The target was a TIM barrel protein from Phaeobacter italicus.

Target sequence: GDQGLPIQQMAHVAPGMWLRARDTLHCICDMAEEEGVTFTLENLNLREHPGCPFNSTVDVLSLVAAVDRPQLRINLDLYHTQIGEGDVIRHAKACQPWIGEVQVADNPGRCEPGTGEMNWPMIARALADMGYDRPVGMEAFAKKQAGRCSGSLPRGIHSIALFSERPIQ

Starting minibinder: MFRFPFIIVRLILPGDKIVEVQYDPEKYDPDDIEEGMEVFLIDLEEGEVIEVELEDLDEDIQEEVLDSLKTMIEIFNVA

Predicted starting complex, target first:
């Protein structure tokens, strides 16, 4: 336990890393197609996830749109978007054709919407106006942990995320 | 009448545990919000998911789940 805060460098994403990421995602989509599932790629933020390549909403959108398969969607996490990029409603609109799930939590603290600085009524209206028709999920620390909402939970967050069951027939 | 087809509440608890509620807003009843709920305990460290009843949770967590679900419905799916 001797690490201070990680020294954050901008991850250098060489052109070959973009091509390998795209190719890997196609392979995962082949597996997902065989299993009849959909999976999502989640955007993150560099403050809480330093050094993670392809972490921003824009990068995730770029990858998902380049792959362009029904088995791959965006887990659009607006808590992370706000921290890393801001301009939350604009990013949601840009992602709209590719969104599989919207996740919400308020900043600061990753706590229940309404306890922080984000304008949830306007965000909700924007989602409705763009015709978003998929799940909206809160992912936030319980109030017993509210004073510990620093974004250090859980590790391995770039997971190939939750599947919706979708039979291919 | 429904803005969004499903509401999810995930509360992150100590020890890499999550309480996840999946809620069907078509079953919304302000006097019986439980009817539309499916409740899961997720243990990230052990990789387990167990469906439970709301009443199986600690009482303070039950209250927080219900409060958060009402907040989410109010913000996203006013019925």
């Amino acid at each position: 336990g001797d690490q201070g805060l990680p020294i954050q460098q901008m991850a250098h994403v060489a052109p070959g890393m973009w091509l390998r990421a795209r190719d890997t995602l196609h392979c995962i989509c082949d597996m997902a197609e065989e299993e009849g599932v959909t999976f999502t790629l989640e955007n993150l933020n560099l403050r809480e996830h330093p050094g993670c390549p392809f972490n921003s909403t824009v990068d995730v959108l770029s990858l998902v749109a380049a792959v362009d398969r029904p088995q791959l969607r965006i887990n659009l996490d607006l808590y992370h978007t706000q921290i890393g990029e801001g301009d939350v409603i604009r990013h949601a609109k840009a992602c709209q054709p590719w969104i599989g799930e919207v996740q919400v939590a308020d900043n600061p603290g990753r706590c229940e919407p309404g306890t922080g600085e984000m304008n949830w009524p306007m965000i909700a209206r924007a989602l409705a106006d763009m015709g978003y028709d998929r799940p909206v999920g809160m992912e936030a620390f319980a109030k017993k942990q509210a004073g510990r909402c620093s974004g250090s939970l859980p590790r391995g967050i770039h997971s190939i995320a939750l599947f919706s069951e979708r039979p291919i027939q | 009448m429904f803005r969004f087809p499903f509401i999810i509440v995930r509360l992150i608890l100590p020890g890499d545990k999550i309480v996840e509620v999946q809620y069907d807003p078509e079953k919304y009843d302000p006097d019986d919000i439980e009817e539309g709920m499916e409740v899961f305990l997720i243990d990230l460290e052990e990789g387990e998911v167990i469906e439970v009843e709301l009443e199986d949770l600690d009482e303070d967590i039950q209250e927080e789940v219900l409060d958060s679900l009402k907040t989410m419905i109010e913000i996203f799916n006013v019925a």

Every structure and outcome here reflects how a prediction model saw the interface, and none was measured in a lab.

## Round 1: F6V+E51R

The binder's F6, in a loop leading into its first strand, lay against target P135 and made a backbone hydrogen bond with target V136. E51, on the fourth strand, had no lasting contact with the target.

The edited design was a better predicted binder and became the parent sequence. V6 kept both interactions, R51 stayed off the interface, and binder D16 picked up a contact with target P154. An aromatic ring was apparently unnecessary at position 6. Valine favors an extended backbone, which may suit this pairing, but neither edit was tested alone.

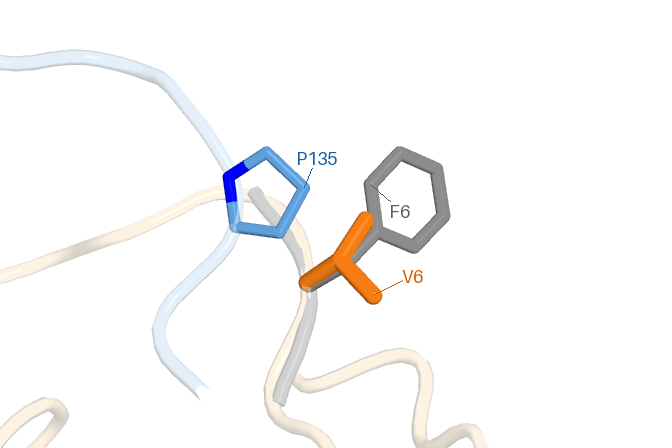
F6V beside target P135, with the old side chain in gray, the new one in orange and target residues in blue. Here and below, any dashes link polar atoms that lie close in one sampled model; only those that persist from model to model count as bonds in the text.

## Round 2: F4W+M72F

Both edits enlarged hydrophobic side chains. The binder's loop residue F4 rested on target L127, A128, Y132 and V136, while M72, in the first helix, nestled against target V104, V136, G137 and M138.

Predicted affinity decreased sharply, and the pair was dropped. The binder could no longer be placed with confidence, so there were no new contacts to interpret. A rigid ring may not fit where flexible methionine did, or tryptophan may have been too large at position 4.

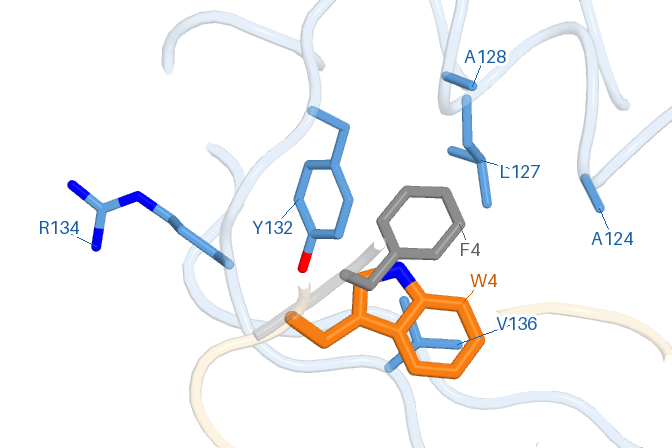
F4W with target A124, L127, A128, Y132, R134 and V136.

## Round 3: F4I+E64K

This round replaced the same F4 with a smaller, branched residue and reversed a charge in the binder's helix. There, E64 touched target A142 and K143 and hydrogen-bonded to the K143 backbone.

The design ranked worse than the parent sequence. I4 reached only target V136, and K64 formed a salt bridge with target E112 as the binder shifted position. Binder S68 lost its hydrogen bond to E112, and binder D60 lost its salt bridge to target K144. Lysine cannot accept a hydrogen bond as glutamate does, and its new partner may have drawn the helix out of place.

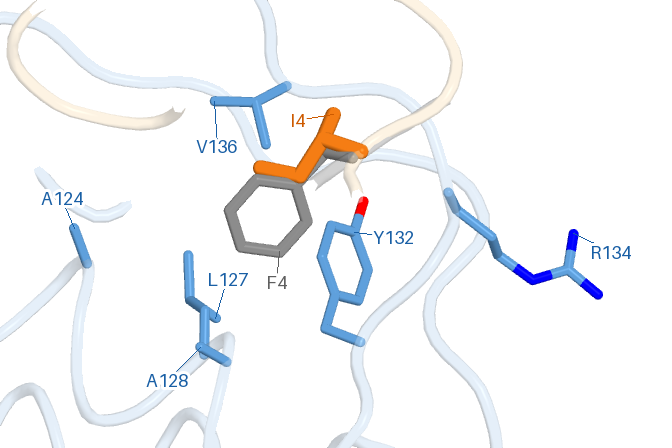
F4I with target A124, L127, A128, Y132, R134 and V136.

## Round 4: R10A+D58E

On the binder's first strand, R10 formed salt bridges with target E101 and E139, lay along E139, and made backbone hydrogen bonds with M138 and A140. The binder's loop residue D58 had a salt bridge with target K144.

Predicted affinity was essentially unchanged, and the parent sequence stayed. Both positions lost their salt bridges, but A10 kept the backbone bonds and still touched E139. This suggested that position 10 mattered more for its backbone than for its charge.

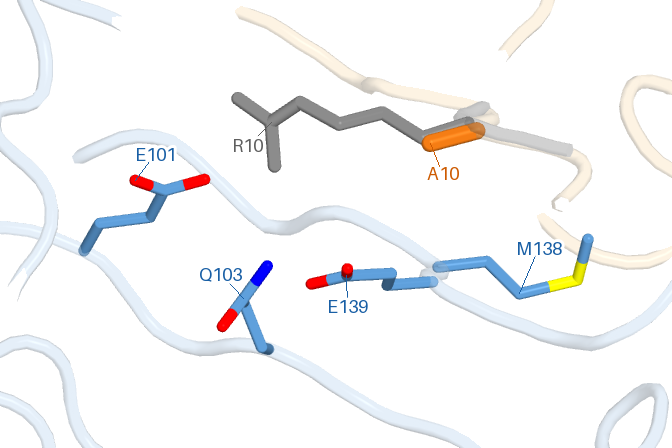
R10A with target E101, Q103, M138 and E139.

## Round 5: E64V+S68E

These edits sat one turn apart on the binder's helix. E64 held the backbone of target K143, while S68 hydrogen-bonded to target E112 and touched M138.

The result was a large predicted loss, and both edits were discarded. The binder moved, leaving V64 against target A146 and E68 close to the like-charged E112, and the salt bridge from binder D60 to target K144 broke. Trading a hydrogen bond for repulsion between acids was a plausible cause, although valine also gave up the bond to K143 and is a poor helix former.

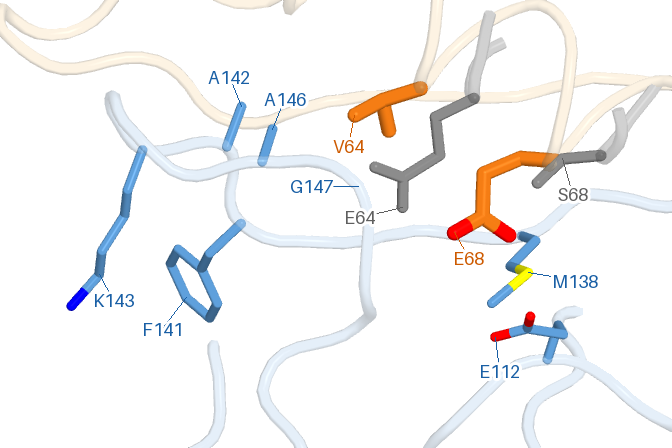
E64V+S68E with target E112, M138, F141, A142, K143, A146 and G147.

## Round 6: E45D+V49T

Neither the binder's E45, in a loop, nor its V49, on the fourth strand, made steady contact with the target.

Together the edits were predicted to stabilize the complex, and they joined the parent sequence. D45 and T49 remained away from the target, and the only interface change was that binder D16 left target P154. The contacts did not explain the gain.

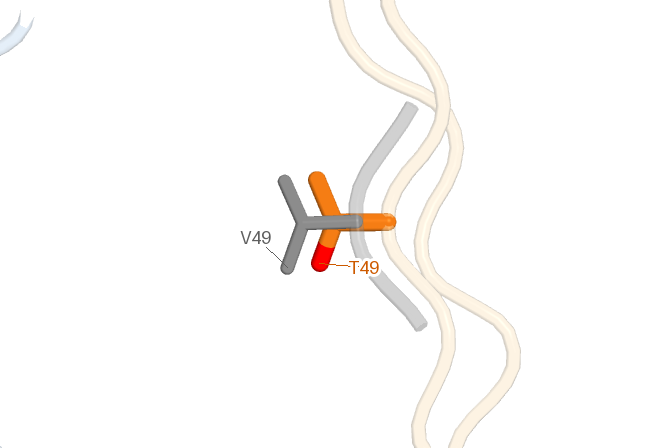
V49T, with no target residue close enough to draw.

## Round 7: P14H+E38V

P14, at the end of the binder's first strand, only grazed target Q145. E38, on the third strand, was off the interface.

The design ranked about level with the parent sequence and was not kept. H14 touched target Q145 and R148 and hydrogen-bonded to the latter, while binder E63 and E64 gained polar contacts with target K144. V38 found no partner. These extra bonds may have been too exposed to water to add much.

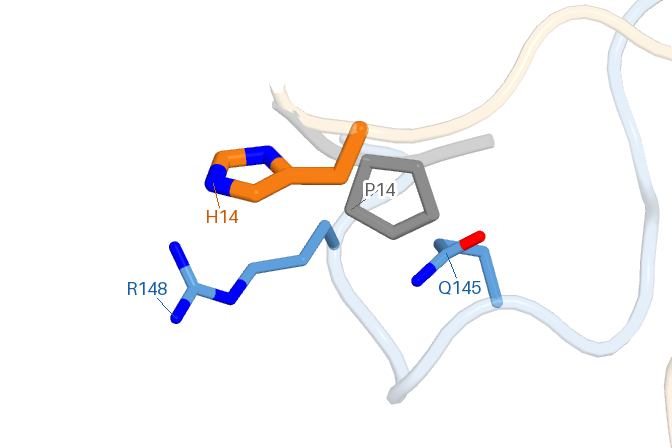
P14H with target Q145 and R148.

## Round 8: I12T+D58A

The side chain of I12, on the binder's first strand, fitted against target E139, A140, F141 and I157, and its backbone bonded to A140 and A142. D58 no longer had a steady partner.

This was a poorer predicted binder, so the parent sequence stood. T12 kept the backbone bonds, but its side chain reached only F141, and A58 touched nothing on the target. Threonine is branched like isoleucine but smaller and polar, so weaker hydrophobic packing was the likeliest explanation.

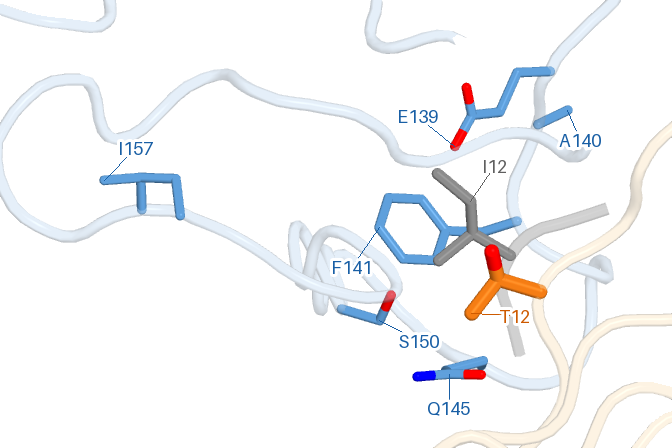
I12T with target E139, A140, F141, Q145, S150 and I157.

## Round 9: F4L+R10D

In the current parent sequence, F4 touched target L127, Y132 and V136. R10 had its salt bridge to target E101, its contact with E139 and its backbone bonds to M138 and A140.

There was no clear predicted gain or loss, and the edits were set aside. L4 lost steady contact with the target, while binder P5 moved onto target V136 and binder V78 met target A124. D10 kept the backbone bonds and the E139 contact. That even an acid was tolerated here supported the reading from round 4. The F4 contacts also looked dispensable, which pointed toward E64K as the problem in round 3.

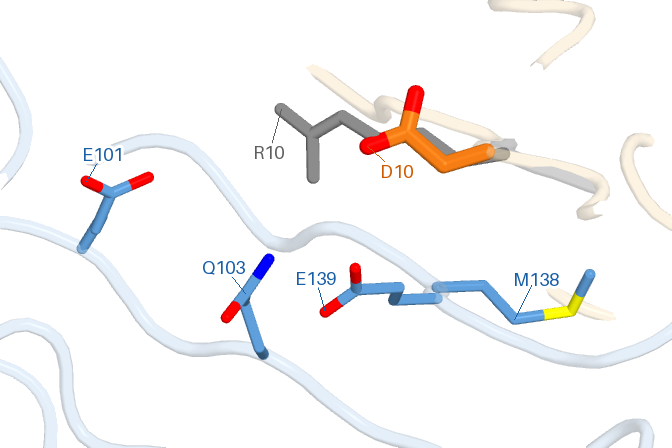
R10D with target E101, Q103, M138 and E139.

## Round 10: L11Y+D58E

L11, on the binder's first strand, leaned on target M138, while D58 had no regular contact with the target.

Predicted affinity decreased, and neither edit was kept. Y11 reached target F141 and A142 as well as M138, but binder I12 lost its side-chain contact with target A140 and binder T71 no longer rested against target E112. E58 had no partner and had been part of a neutral pair in round 4, so tyrosine was the likelier cause, perhaps by disturbing the fit of nearby residues.

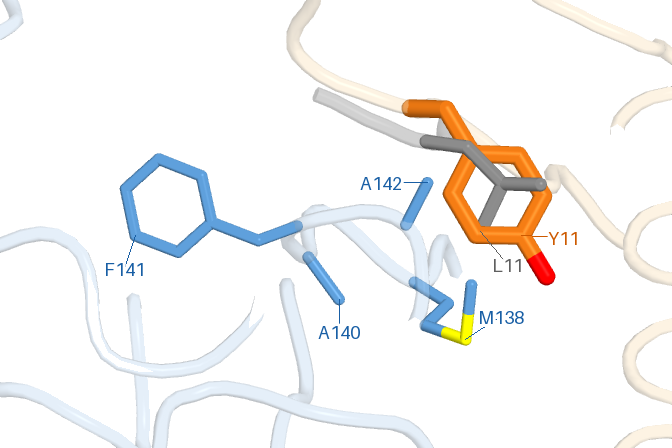
L11Y with target M138, A140, F141 and A142.

## Round 11: R10K+L11K

Lysines replaced two neighbors on the binder's first strand: R10, with its salt bridge to target E101, and L11, next to target M138.

The pair was predicted to destabilize the complex and was dropped. K10 kept the backbone bonds but lost the salt bridge. K11 still touched M138 and formed a salt bridge with target E112, while binder T71 lost its hold on E112. Since position 10 had tolerated more drastic changes, losing the leucine probably mattered more.

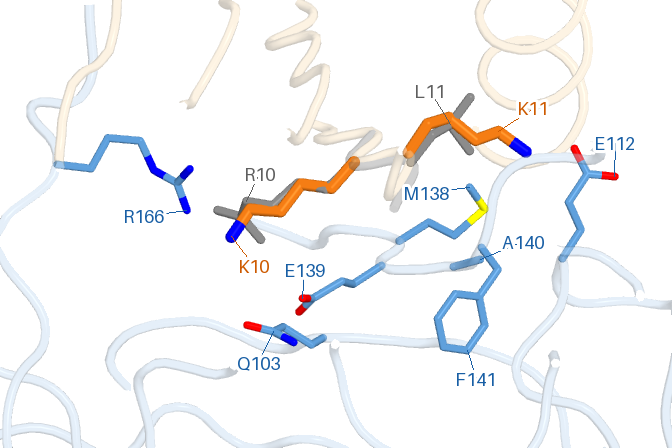
R10K+L11K with target Q103, E112, M138, E139, A140, F141 and R166.

## Round 12: P5V+L11H

The binder's loop residue P5 sat against target D133 and R134, and L11 again started out beside target M138.

This design ranked far worse, leaving the parent sequence in place. V5 exchanged those contacts for a backbone hydrogen bond with D133. H11 touched target M138 and A142, and binder T71 once more came away from target E112. Histidine may have been a poor substitute for a nonpolar leucine, and removing proline may have loosened the loop.

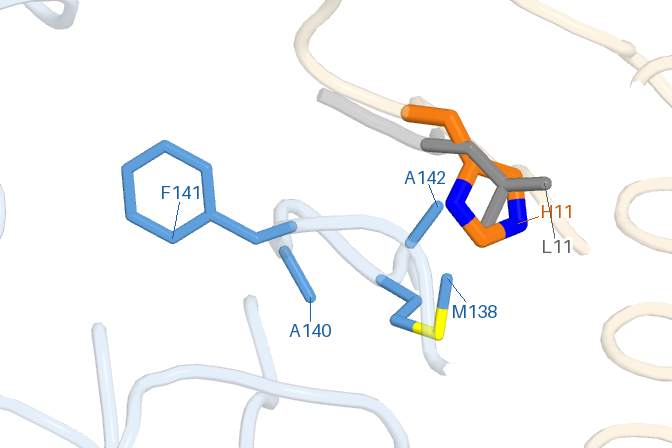
L11H with target M138, A140, F141 and A142.

## Round 13: I12N+L13N

Both edits made the binder's first strand more polar. I12 occupied the patch around target F141 and I157 and made backbone bonds with A140 and A142, whereas L13 just brushed target A142 and Q145.

The outcome was a predicted loss, and the edits were not carried forward. N12 kept only the backbone bond to A140, though N13 hydrogen-bonded to the A142 backbone. Binder E64 lost its bond to target K143 and ended up near the acidic target E112. As in round 8, a polar residue seemed unable to replace the packing of isoleucine.

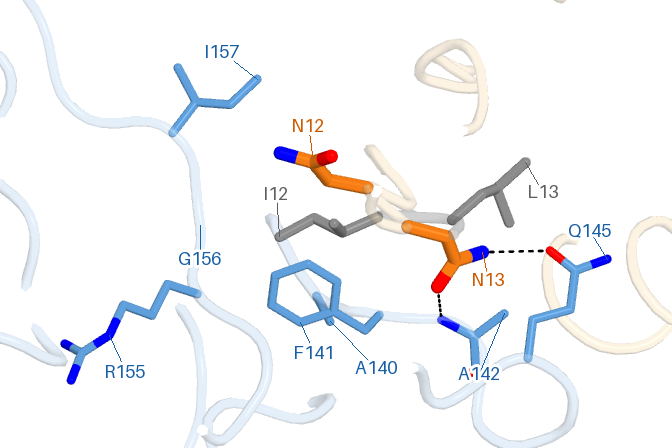
I12N+L13N with target A140, F141, A142, Q145, R155, G156 and I157.

## Round 14: E38T+I61W

The binder's E38, on the third strand, and I61, early in the helix, both lacked stable contacts with the target.

Predicted affinity increased, and this became the parent sequence. Neither new side chain engaged the target steadily. Binder M72 gained a contact with target P113, while binder T71 lost its hydrogen bond to target E112 and binder F2 left target A128. Tryptophan might have adjusted how the helix sat, but the contacts offered no clear explanation.

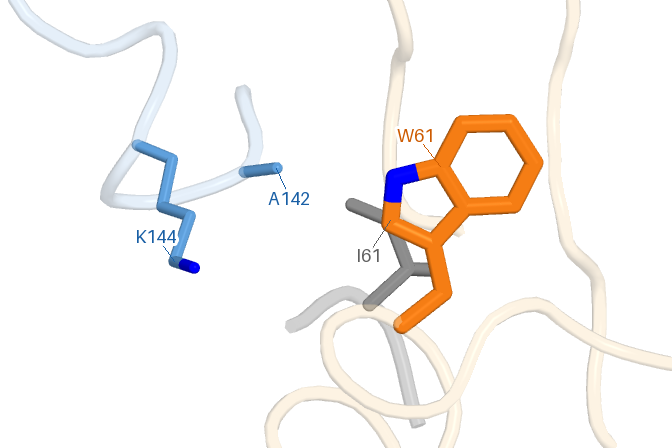
I61W with target A142 and K144.

## Round 15: L11K+V78S

L11 still lay against target M138, and V78, in the binder's C-terminal loop, touched target A124 and R125.

The design was a much poorer predicted binder and was discarded. K11 traded M138 for target A142, and S78 lost steady contact. Binder M72 and I75 both came off target P113, and binder P14 left target Q145. L11K had already appeared in a predicted loss, and removing a nonpolar contact beyond the helix may have compounded it.

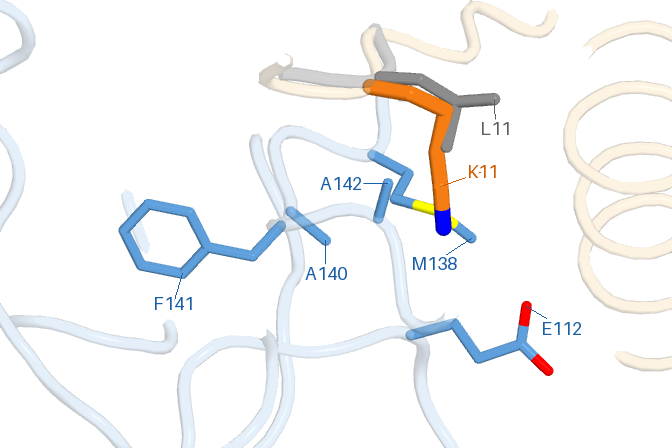
L11K with target E112, M138, A140, F141 and A142.

## What the predictions favor

The best design came from round 14 and carried F6V+E38T+E45D+V49T+E51R+I61W. It ranked far better than the start, with a confidently predicted interface, although V6 was the only edited residue in steady contact with the target.

Final sequence: MFRFPVIIVRLILPGDKIVEVQYDPEKYDPDDIEEGMTVFLIDLDEGETIRVELEDLDEDWQEEVLDSLKTMIEIFNVA

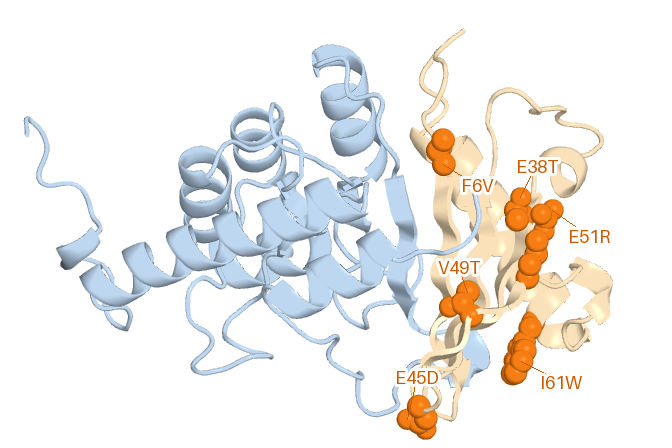
The final complex, with the target in pale blue, the binder in pale orange and side chains that differ from the start as orange spheres.

The predictions favor a binder that pairs its backbone, through positions 6, 8, 10 and 12, with the target stretch from V136 to A142. Valine was enough at position 6, and position 10 tolerated alanine or aspartate. Leucine at 11 and isoleucine at 12 looked more important: every design that replaced either ranked worse, though always with a second edit present.

On the binder's helix, the predictions favor a hydrogen-bond acceptor such as E64 for the target K143 backbone and a small polar residue such as S68 beside target E112. Nonpolar M72, I75, F76 and V78 covered the target surface formed by V104, P113, W120, A124, V136 and M138. The changes to avoid appear to be polar or aromatic residues at binder position 11, polar ones at 12, an acid facing target E112, and extra bulk at 4 and 72 together. New salt bridges to E112 did not make up for the contacts lost alongside them.